# Minibinder mutants against NimA

The target was the nitroimidazole reductase NimA from Nocardiaceae.

Target sequence: MSEPVTHPGGEPLSEDRCWEHLATSNLGRLIVVVEGRPEVFPVNYAVGDRTVVFRTGEGDKLAELTVYPNIAFEVDHVDETLAWSVVLHGRARTLTHYDEIQRAEELDLHAWAPGEKYNFVVIEPADLTGRRFTRTPA

Starting binder sequence: NDDSSESSEEEAALEAAVKIINNILQTMLDIAMERYKEVKDSGDDDSEEELERLDALIAEIIQAKQDLARNAYLLRRRQ

Structure prediction before any mutation:
Amino acid sequence: MSEPVTHPGGEPLSEDRCWEHLATSNLGRLIVVVEGRPEVFPVNYAVGDRTVVFRTGEGDKLAELTVYPNIAFEVDHVDETLAWSVVLHGRARTLTHYDEIQRAEELDLHAWAPGEKYNFVVIEPADLTGRRFTRTPA
Amino acid sequence: NDDSSESSEEEAALEAAVKIINNILQTMLDIAMERYKEVKDSGDDDSEEELERLDALIAEIIQAKQDLARNAYLLRRRQ
Repeated sequence: MSEPVTHPGGEPLSEDRCWEHLATSNLGRLIVVVEGRPEVFPVNYAVGDRTVVFRTGEGDKLAELTVYPNIAFEVDHVDETLAWSVVLHGRARTLTHYDEIQRAEELDLHAWAPGEKYNFVVIEPADLTGRRFTRTPA
Repeated sequence: NDDSSESSEEEAALEAAVKIINNILQTMLDIAMERYKEVKDSGDDDSEEELERLDALIAEIIQAKQDLARNAYLLRRRQ
């Protein structure tokens, strides 16, 4: 008679579950609003202590983050059995102190270009929302 | 009047100056980072004041690089 509850539209994720899902991926989308226009950048990221960290070059992306530090960040995943998405709103900050830079170096991040040495951005979250659903193959 | 030609030459000169200054700052940053590591790895307990000074220097260099990039970006967008 009774059976486990399965929600066809997916379930909302708690904050802890959002972080768990973020830790399983390494590619996200950074959204920066530049004078009312959203700009979207794919970034390779890692999860720190309830933060998102990525390397950046010294070009316009870094400059834009210093001017427009209030950002959105999105990660999603879809396979045959499940799908999930997480959206984070937060504030971008460049790492400037030795110990935090070295902790970021220990994360599984790749230098994409020579100008990214020591250039780390951390996203300090204000809120996270996420959803997950289980897909049943036909 | 050749306003667009002058603006393009000014923009190229700005980009060249920014690159030169940034390369100098990067060299200073590399040196400061290596010195911090050397002092830290020495294991000398008397080095705490020097580490604090080096960390402040590292932060100042990184902030200067960010300020350079931000100011150059804002000048280009003024156009």

All structures and outcomes here were computed predictions, and none was measured at the bench.

1. When leucine in place of Met33 and phenylalanine in place of Tyr73 were introduced into the starting binder, the initial template, predicted binding declined sharply. On the binder's first helix, Met33 had lain against the target's Tyr98, Ile101 and Tyr118; the shorter leucine kept only Tyr98. On the second helix, Phe73 still packed but lacked the hydroxyl for hydrogen bonding to the target's Glu64. Either loss could have mattered, and the template was kept.

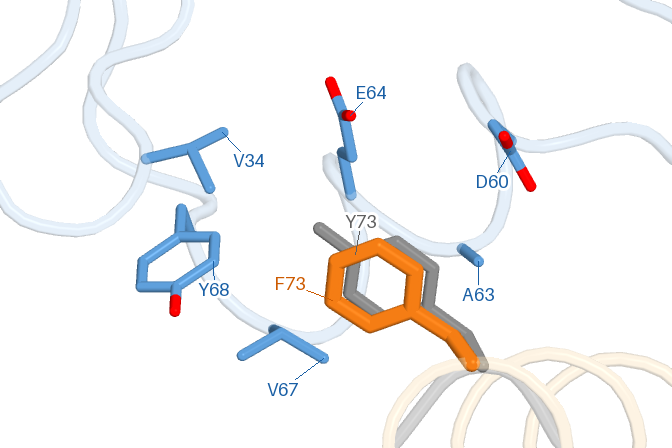
Phenylalanine in place of Tyr73 near target Asp60, Ala63 and Glu64, with the old side chain gray, the new one orange and target residues blue. Only one of the repeated predictions is pictured each time, with dashes for its possible hydrogen bonds; the text goes by what most predictions agree on, which may be fewer bonds.

2. With tyrosine in place of Leu29 and methionine in place of Tyr36, the mutant's predicted grip was far looser than the template's. These first-helix positions had packed against the target's Tyr118 and Tyr98, respectively. The mutant could not be placed reliably on the target, so its contacts offered no explanation, and it was dropped.

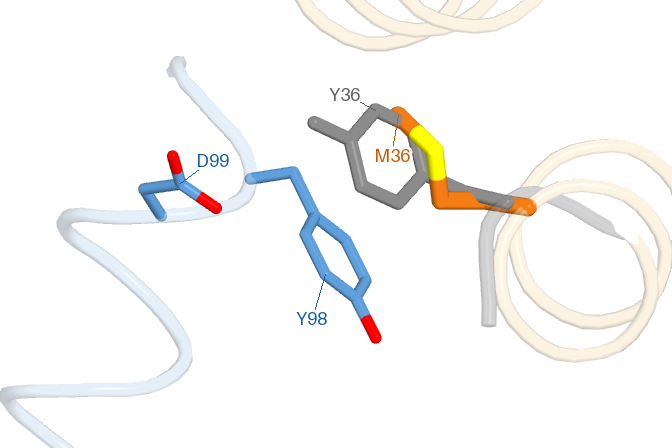
Methionine in place of Tyr36, with target Tyr98 and Asp99.

3. Histidine in place of Tyr36, with valine in place of Ala59, was predicted to make the binder much less potent. No trustworthy binding arrangement emerged. In the template, which was retained, Tyr36 met the target's Tyr98 and second-helix Ala59 rested on its loop residue Thr96. A smaller, more polar ring or crowding by the branched valine might have been responsible.

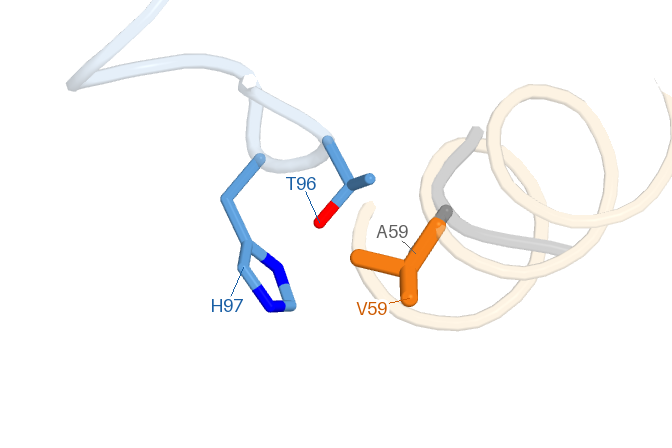
Valine in place of Ala59, overlaid on the earlier design's pose, with target Thr96 and His97.

4. When leucine went in place of Asn22, asparagine in place of Gln26 and leucine in place of Gln66, the modelled complex was tighter. On the first helix, Leu22 packed against the target's Glu58, while Asn26 took over the hydrogen bond to it from position 22. On the second, Leu66 gave up a hydrogen bond to the target's Thr94 but packed against that residue and Leu62, plausibly a good home for a nonpolar side chain. The binder's Asp30 and Lys65 also gained hydrogen bonds to the target's Tyr118 and Asn119, respectively. The three mutations, whose effects were not separated, were carried forward as the new template.

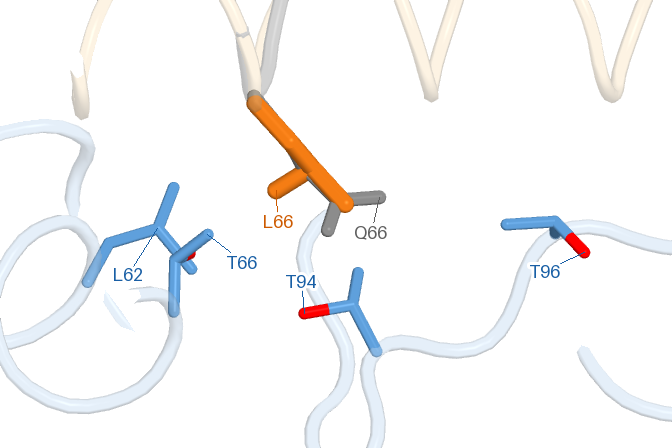
Leucine in place of Gln66, with target Leu62, Thr66, Thr94 and Thr96.

5. Against that template, the mutant with phenylalanine in place of Leu29 and valine in place of Arg70 was predicted to bind better. Phe29 kept leucine's contact with the target's Tyr118 and reached Ile101 too, although the binder's Met33 lost Tyr118. On the second helix, Val70 held arginine's contacts with the target's Thr66 and Val67 and added Ala63. Both nonpolar side chains probably suited these largely hydrophobic surfaces, and the pair joined the template.

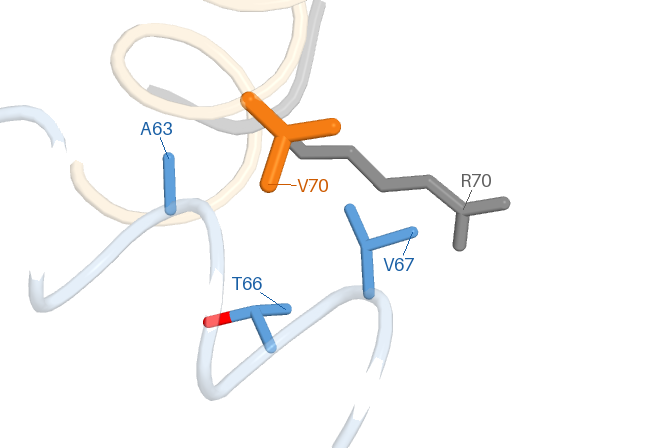
Valine in place of Arg70, with target Ala63, Thr66 and Val67.

6. Glutamate in place of Asp55, glutamine in place of Ala59 and phenylalanine in place of Leu66 together appeared highly detrimental to predicted binding. Glu55 kept the hydrogen bonds to the target's His97 and Tyr98 backbone but stopped packing on His97, and the binder's Ile58 left Tyr98. Gln59 gained a hydrogen bond to the target's His97, and Phe66 reached its Thr96. The contacts hardly explained so large a decline, though added bulk may have strained the second helix's fit. The template stood.

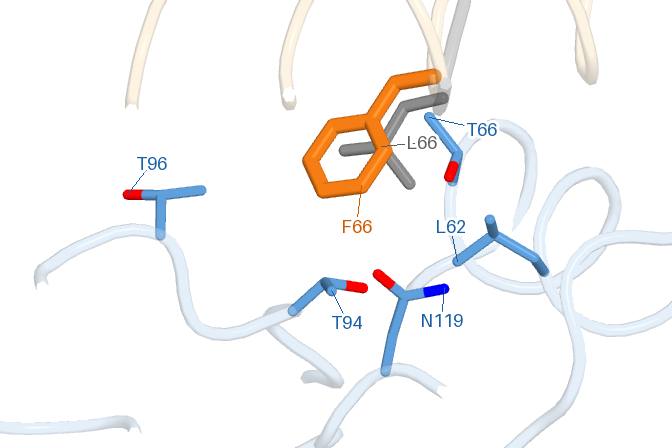
Phenylalanine in place of Leu66, with target Leu62, Thr66, Thr94, Thr96 and Asn119.

7. When phenylalanine in place of Lys37, methionine in place of Lys65 and tyrosine in place of Val70 entered the template, predicted binding fell steeply. The complex was too uncertain to interpret. Lys37 had only grazed the target, but Lys65 had formed a salt bridge with the target's Glu58 and a hydrogen bond with Asn119, which methionine could not reproduce. Tyrosine may also have been too large for valine's site. None was kept.

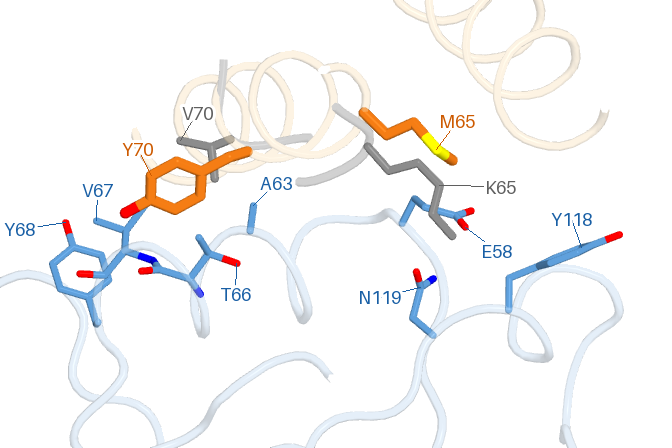
Tyrosine in place of Val70 and methionine in place of Lys65, overlaid on the earlier design's pose, with target Glu58, Ala63, Thr66, Val67 and Asn119.

8. With glycine in place of Ala69 and asparagine in place of Arg76, the predicted grip was about as tight as before. Position 69, on the second helix, only brushed the target's Ala63 with either residue. Asn76, near the binder's end, gave up arginine's salt bridge to the target's Asp60, suggesting that this peripheral pairing contributed little. The template was unchanged.

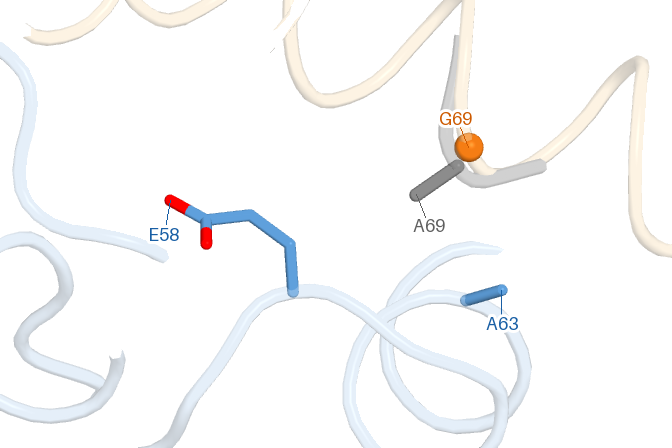
Glycine in place of Ala69, with target Glu58 and Ala63.

9. Asparagine in place of Lys65 and lysine in place of Tyr73 left the binder far less potent in prediction. Asn65 lost lysine's links to the target's Glu58 and Asn119, and the binder's Leu22 and Asn26 also let go of Glu58. Lys73 formed a salt bridge with the target's Glu64 but packed only on Ala63, covering less of that helix than tyrosine had. The new charge pair apparently could not offset these losses, and the mutant was set aside.

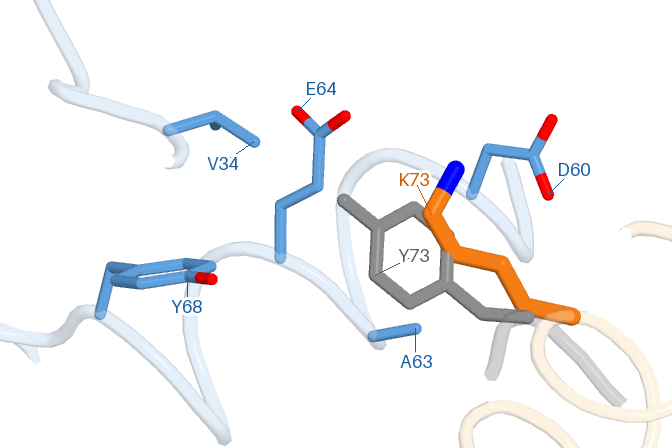
Lysine in place of Tyr73, with target Asp60, Ala63 and Glu64.

10. When alanine went in place of Lys65, tryptophan in place of Tyr73 and tyrosine in place of Arg76, the computed complex was weaker. Trp73 spread onto the target's Val34, Val67 and Tyr68 but lost the hydrogen bond to Glu64. Ala65 could not bond to the target's Glu58 or Asn119, Tyr76 made no lasting contact, and the binder's Asp30 left the target's Tyr118. Wider packing seemingly failed to repay the lost polar contacts, so the template remained.

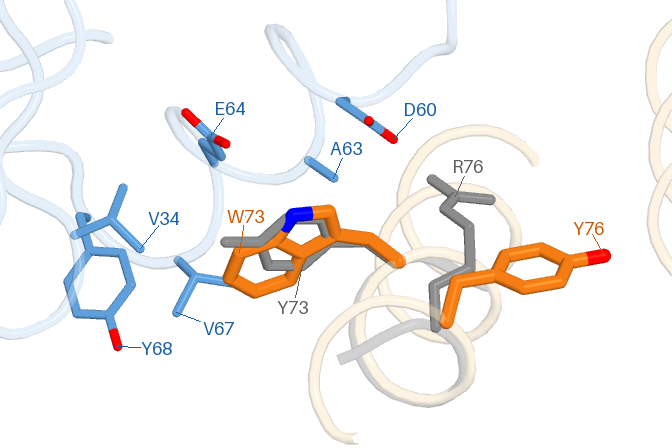
Tryptophan in place of Tyr73 and tyrosine in place of Arg76, with target Val34, Asp60, Glu64, Val67 and Tyr68.

11. Compared with the template, phenylalanine in place of Asp30 plus histidine in place of Lys65 gave worse predicted binding. First-helix Asp30 had packed against and hydrogen-bonded to the target's Tyr118, whereas the phenylalanine scarcely met it. His65, shorter than lysine and usually uncharged, touched the target's Glu58 without the salt bridge or the bond to Asn119. Both positions thus lost polar anchors, a likely cause, and neither mutation was adopted.

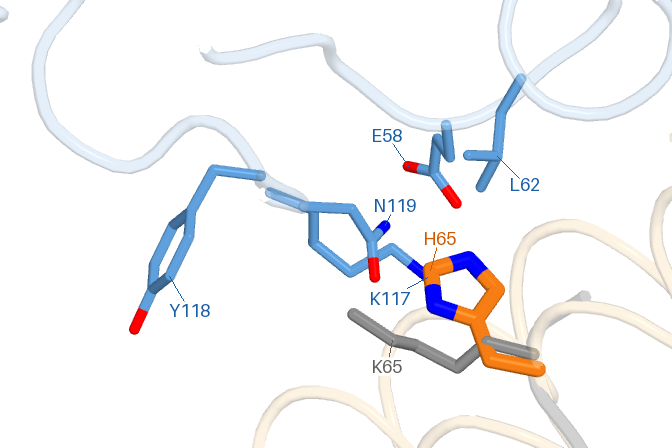
Histidine in place of Lys65, with target Glu58, Tyr118 and Asn119.

12. Asparagine in place of Asp55, phenylalanine in place of Lys65 and glutamate in place of Tyr73 appeared very damaging to modelled binding. Asn55 hydrogen-bonded to the target's backbone at Thr96 and Tyr98 but no longer to His97. Phe65 merely packed on the target's Asn119, and Glu73 brought a negative charge close to its Asp60, probably causing repulsion. The binder shifted and lost hydrogen bonds to the target's Glu58 and Tyr118. The template was retained.

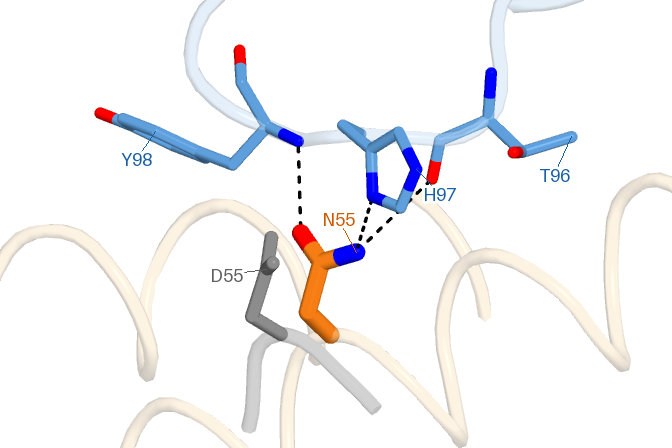
Asparagine in place of Asp55, with target Thr96, His97 and Tyr98.

13. When alanine in place of Leu66, aspartate in place of Tyr73 and glycine in place of Arg77 were introduced, predicted binding dropped greatly. Each shortened a second-helix side chain. Ala66 barely reached the target's Leu62, Asp73 only skimmed the like-charged Asp60, and Gly77 lost the salt bridge to the target's Glu35. The first helix also loosened from the target's Tyr118. Too little contact seemed to remain, and the mutant was discarded.

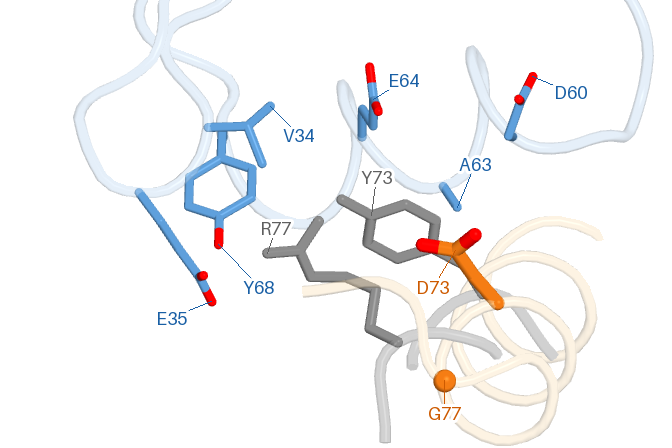
Aspartate in place of Tyr73 and glycine in place of Arg77, with target Glu35, Asp60, Ala63 and Glu64.

14. With glutamine back in place of Asn26 and proline in place of Ala69, the expected grip was much looser. Gln26 lay against the target's Lys117 instead of Glu58 and Tyr118, and the binder's Phe29 and Asp30 also lost Tyr118. Pro69 made no stable contact and may have kinked the second helix, so the decline could not be assigned to glutamine alone. The template stayed.

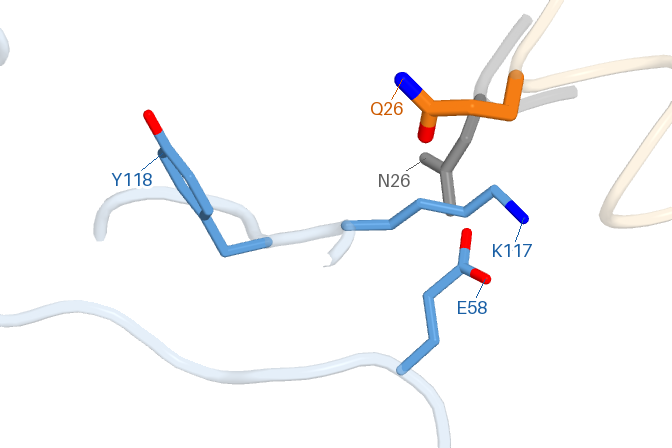
Glutamine in place of Asn26, with target Glu58, Lys117 and Tyr118.

15. Valine in place of Ile62 and serine in place of Arg76 left predicted potency about equal to the template's. Midway along the second helix, the smaller valine still packed against the target's Thr96. Ser76 lost the salt bridge to the target's Asp60, which again looked dispensable. With no gain, the mutations were not carried forward.

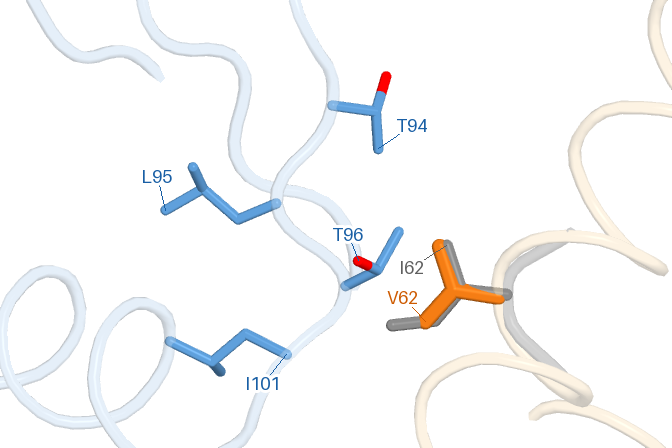
Valine in place of Ile62, with target Thr94, Leu95, Thr96 and Ile101.

16. When methionine went in place of Lys40 and tyrosine in place of Ile58, the modelled complex was far weaker. Met40, on the first helix, exchanged a salt bridge with the target's Asp99 for packing on Tyr98. The binder's Tyr58 still touched that ring, but its Met33 and Ala59 lost the target's Ile101 and Thr96, respectively. The missing charge, crowding by the larger side chain, or both could have been at fault. The template was kept.

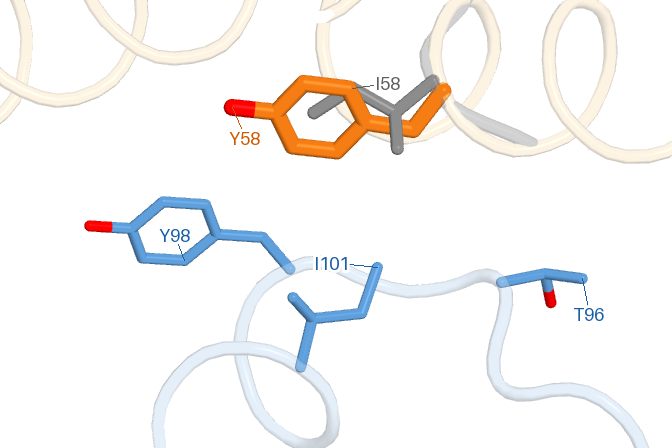
Tyrosine in place of Ile58, with target Thr96, Tyr98 and Ile101.

17. Set against the template, the mutant with leucine in place of Tyr36, glutamate in place of Asp55 and leucine in place of Arg76 was computed to bind worse. Leu36 still packed on the target's Tyr98, while Leu76 held no steady contact. Glu55 lost aspartate's hydrogen bonds and sat near the target's Asp99, whose salt bridge with the binder's Lys40 disappeared. The longer acid may have been misplaced here, and the mutant was not pursued.

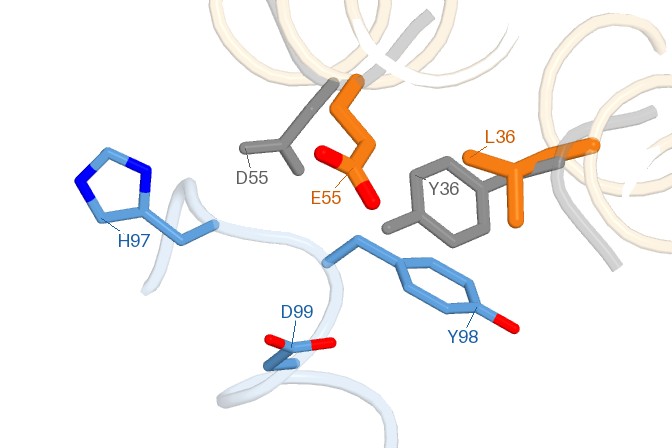
Glutamate in place of Asp55 and leucine in place of Tyr36, with target His97, Tyr98 and Asp99.

18. Glutamate in place of Asp55, methionine in place of Ala59 and leucine in place of Tyr73 appeared severely detrimental to predicted binding. Glu55 and Met59 largely lost the target's Thr96–Tyr98 stretch, and Leu73 kept only its Ala63. The binder moved, its Phe29 leaving the target's Ile101 and Tyr118. Weakening both ends of the second helix probably unseated it. The template remained.

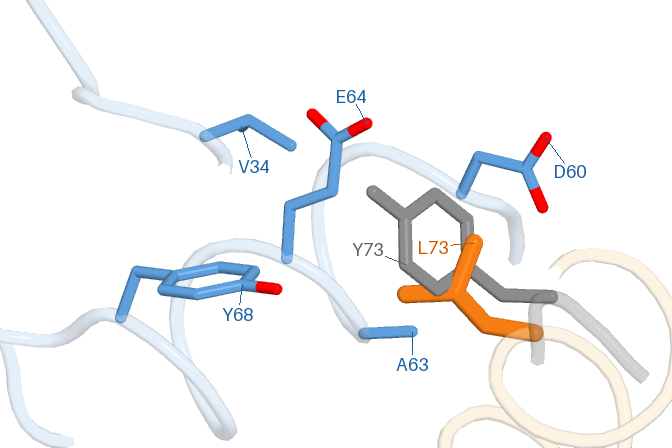
Leucine in place of Tyr73, with target Asp60, Ala63 and Glu64.

19. When arginine in place of Lys37, proline in place of Lys65 and tryptophan in place of Tyr73 were introduced, predicted binding declined. Arg37 stayed at the fringe of the interface, and Trp73 again packed broadly without bonding to the target's Glu64. Pro65, a poor helix former, lost the target's Glu58 and Asn119, while the binder's Leu22 and Asn26 also released Glu58. These losses likely outweighed the added packing, and the template stood.

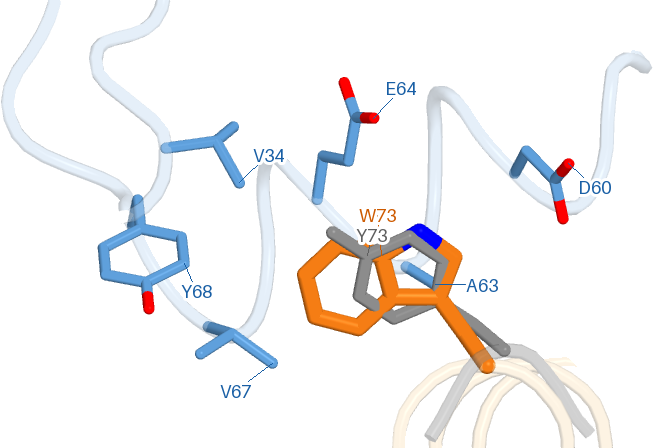
Tryptophan in place of Tyr73, with target Val34, Asp60, Ala63, Glu64, Val67 and Tyr68.

The best predicted binder was mutant 5, which differed from the start in carrying Leu22, Asn26, Phe29, Leu66 and Val70.

Final binder sequence: NDDSSESSEEEAALEAAVKIILNILNTMFDIAMERYKEVKDSGDDDSEEELERLDALIAEIIQAKLDLAVNAYLLRRRQ

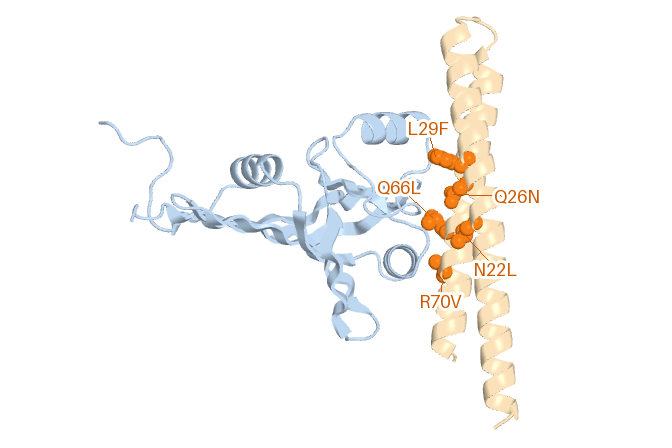
The final complex, with the target pale blue, the binder pale orange and side chains that differ from the start as orange spheres.

Overall, the predictions favored fitted nonpolar side chains on the binder: Phe29 against the target's Ile101 and Tyr118, Leu66 against Leu62 and Thr94, and Val70 against Ala63, Thr66 and Val67. They also favored keeping the binder's Met33, Tyr36 and Ile58 around the target's Tyr98, and a small residue at position 59.

Among polar contacts, the favored design surrounded the target's Glu58 with the binder's Leu22, Asn26 and Lys65. It paired the binder's Asp30 with the target's Tyr118, Asp55 with His97 and the Tyr98 backbone, and Lys40 with Asp99. The binder's Tyr73 supplied both a ring for packing and a hydroxyl for the target's Glu64. Every mutant replacing Asp55, Lys65 or Tyr73 was predicted to bind worse, although always alongside other mutations, so individual contributions remained inferences.

The binder's Arg76 appeared expendable, and valine at position 62 and glycine at 69 were tolerated. The predictions argued against extra bulk at binder positions 58, 59, 66 and 70, acids near the target's Asp60 or Asp99, and proline within the second helix.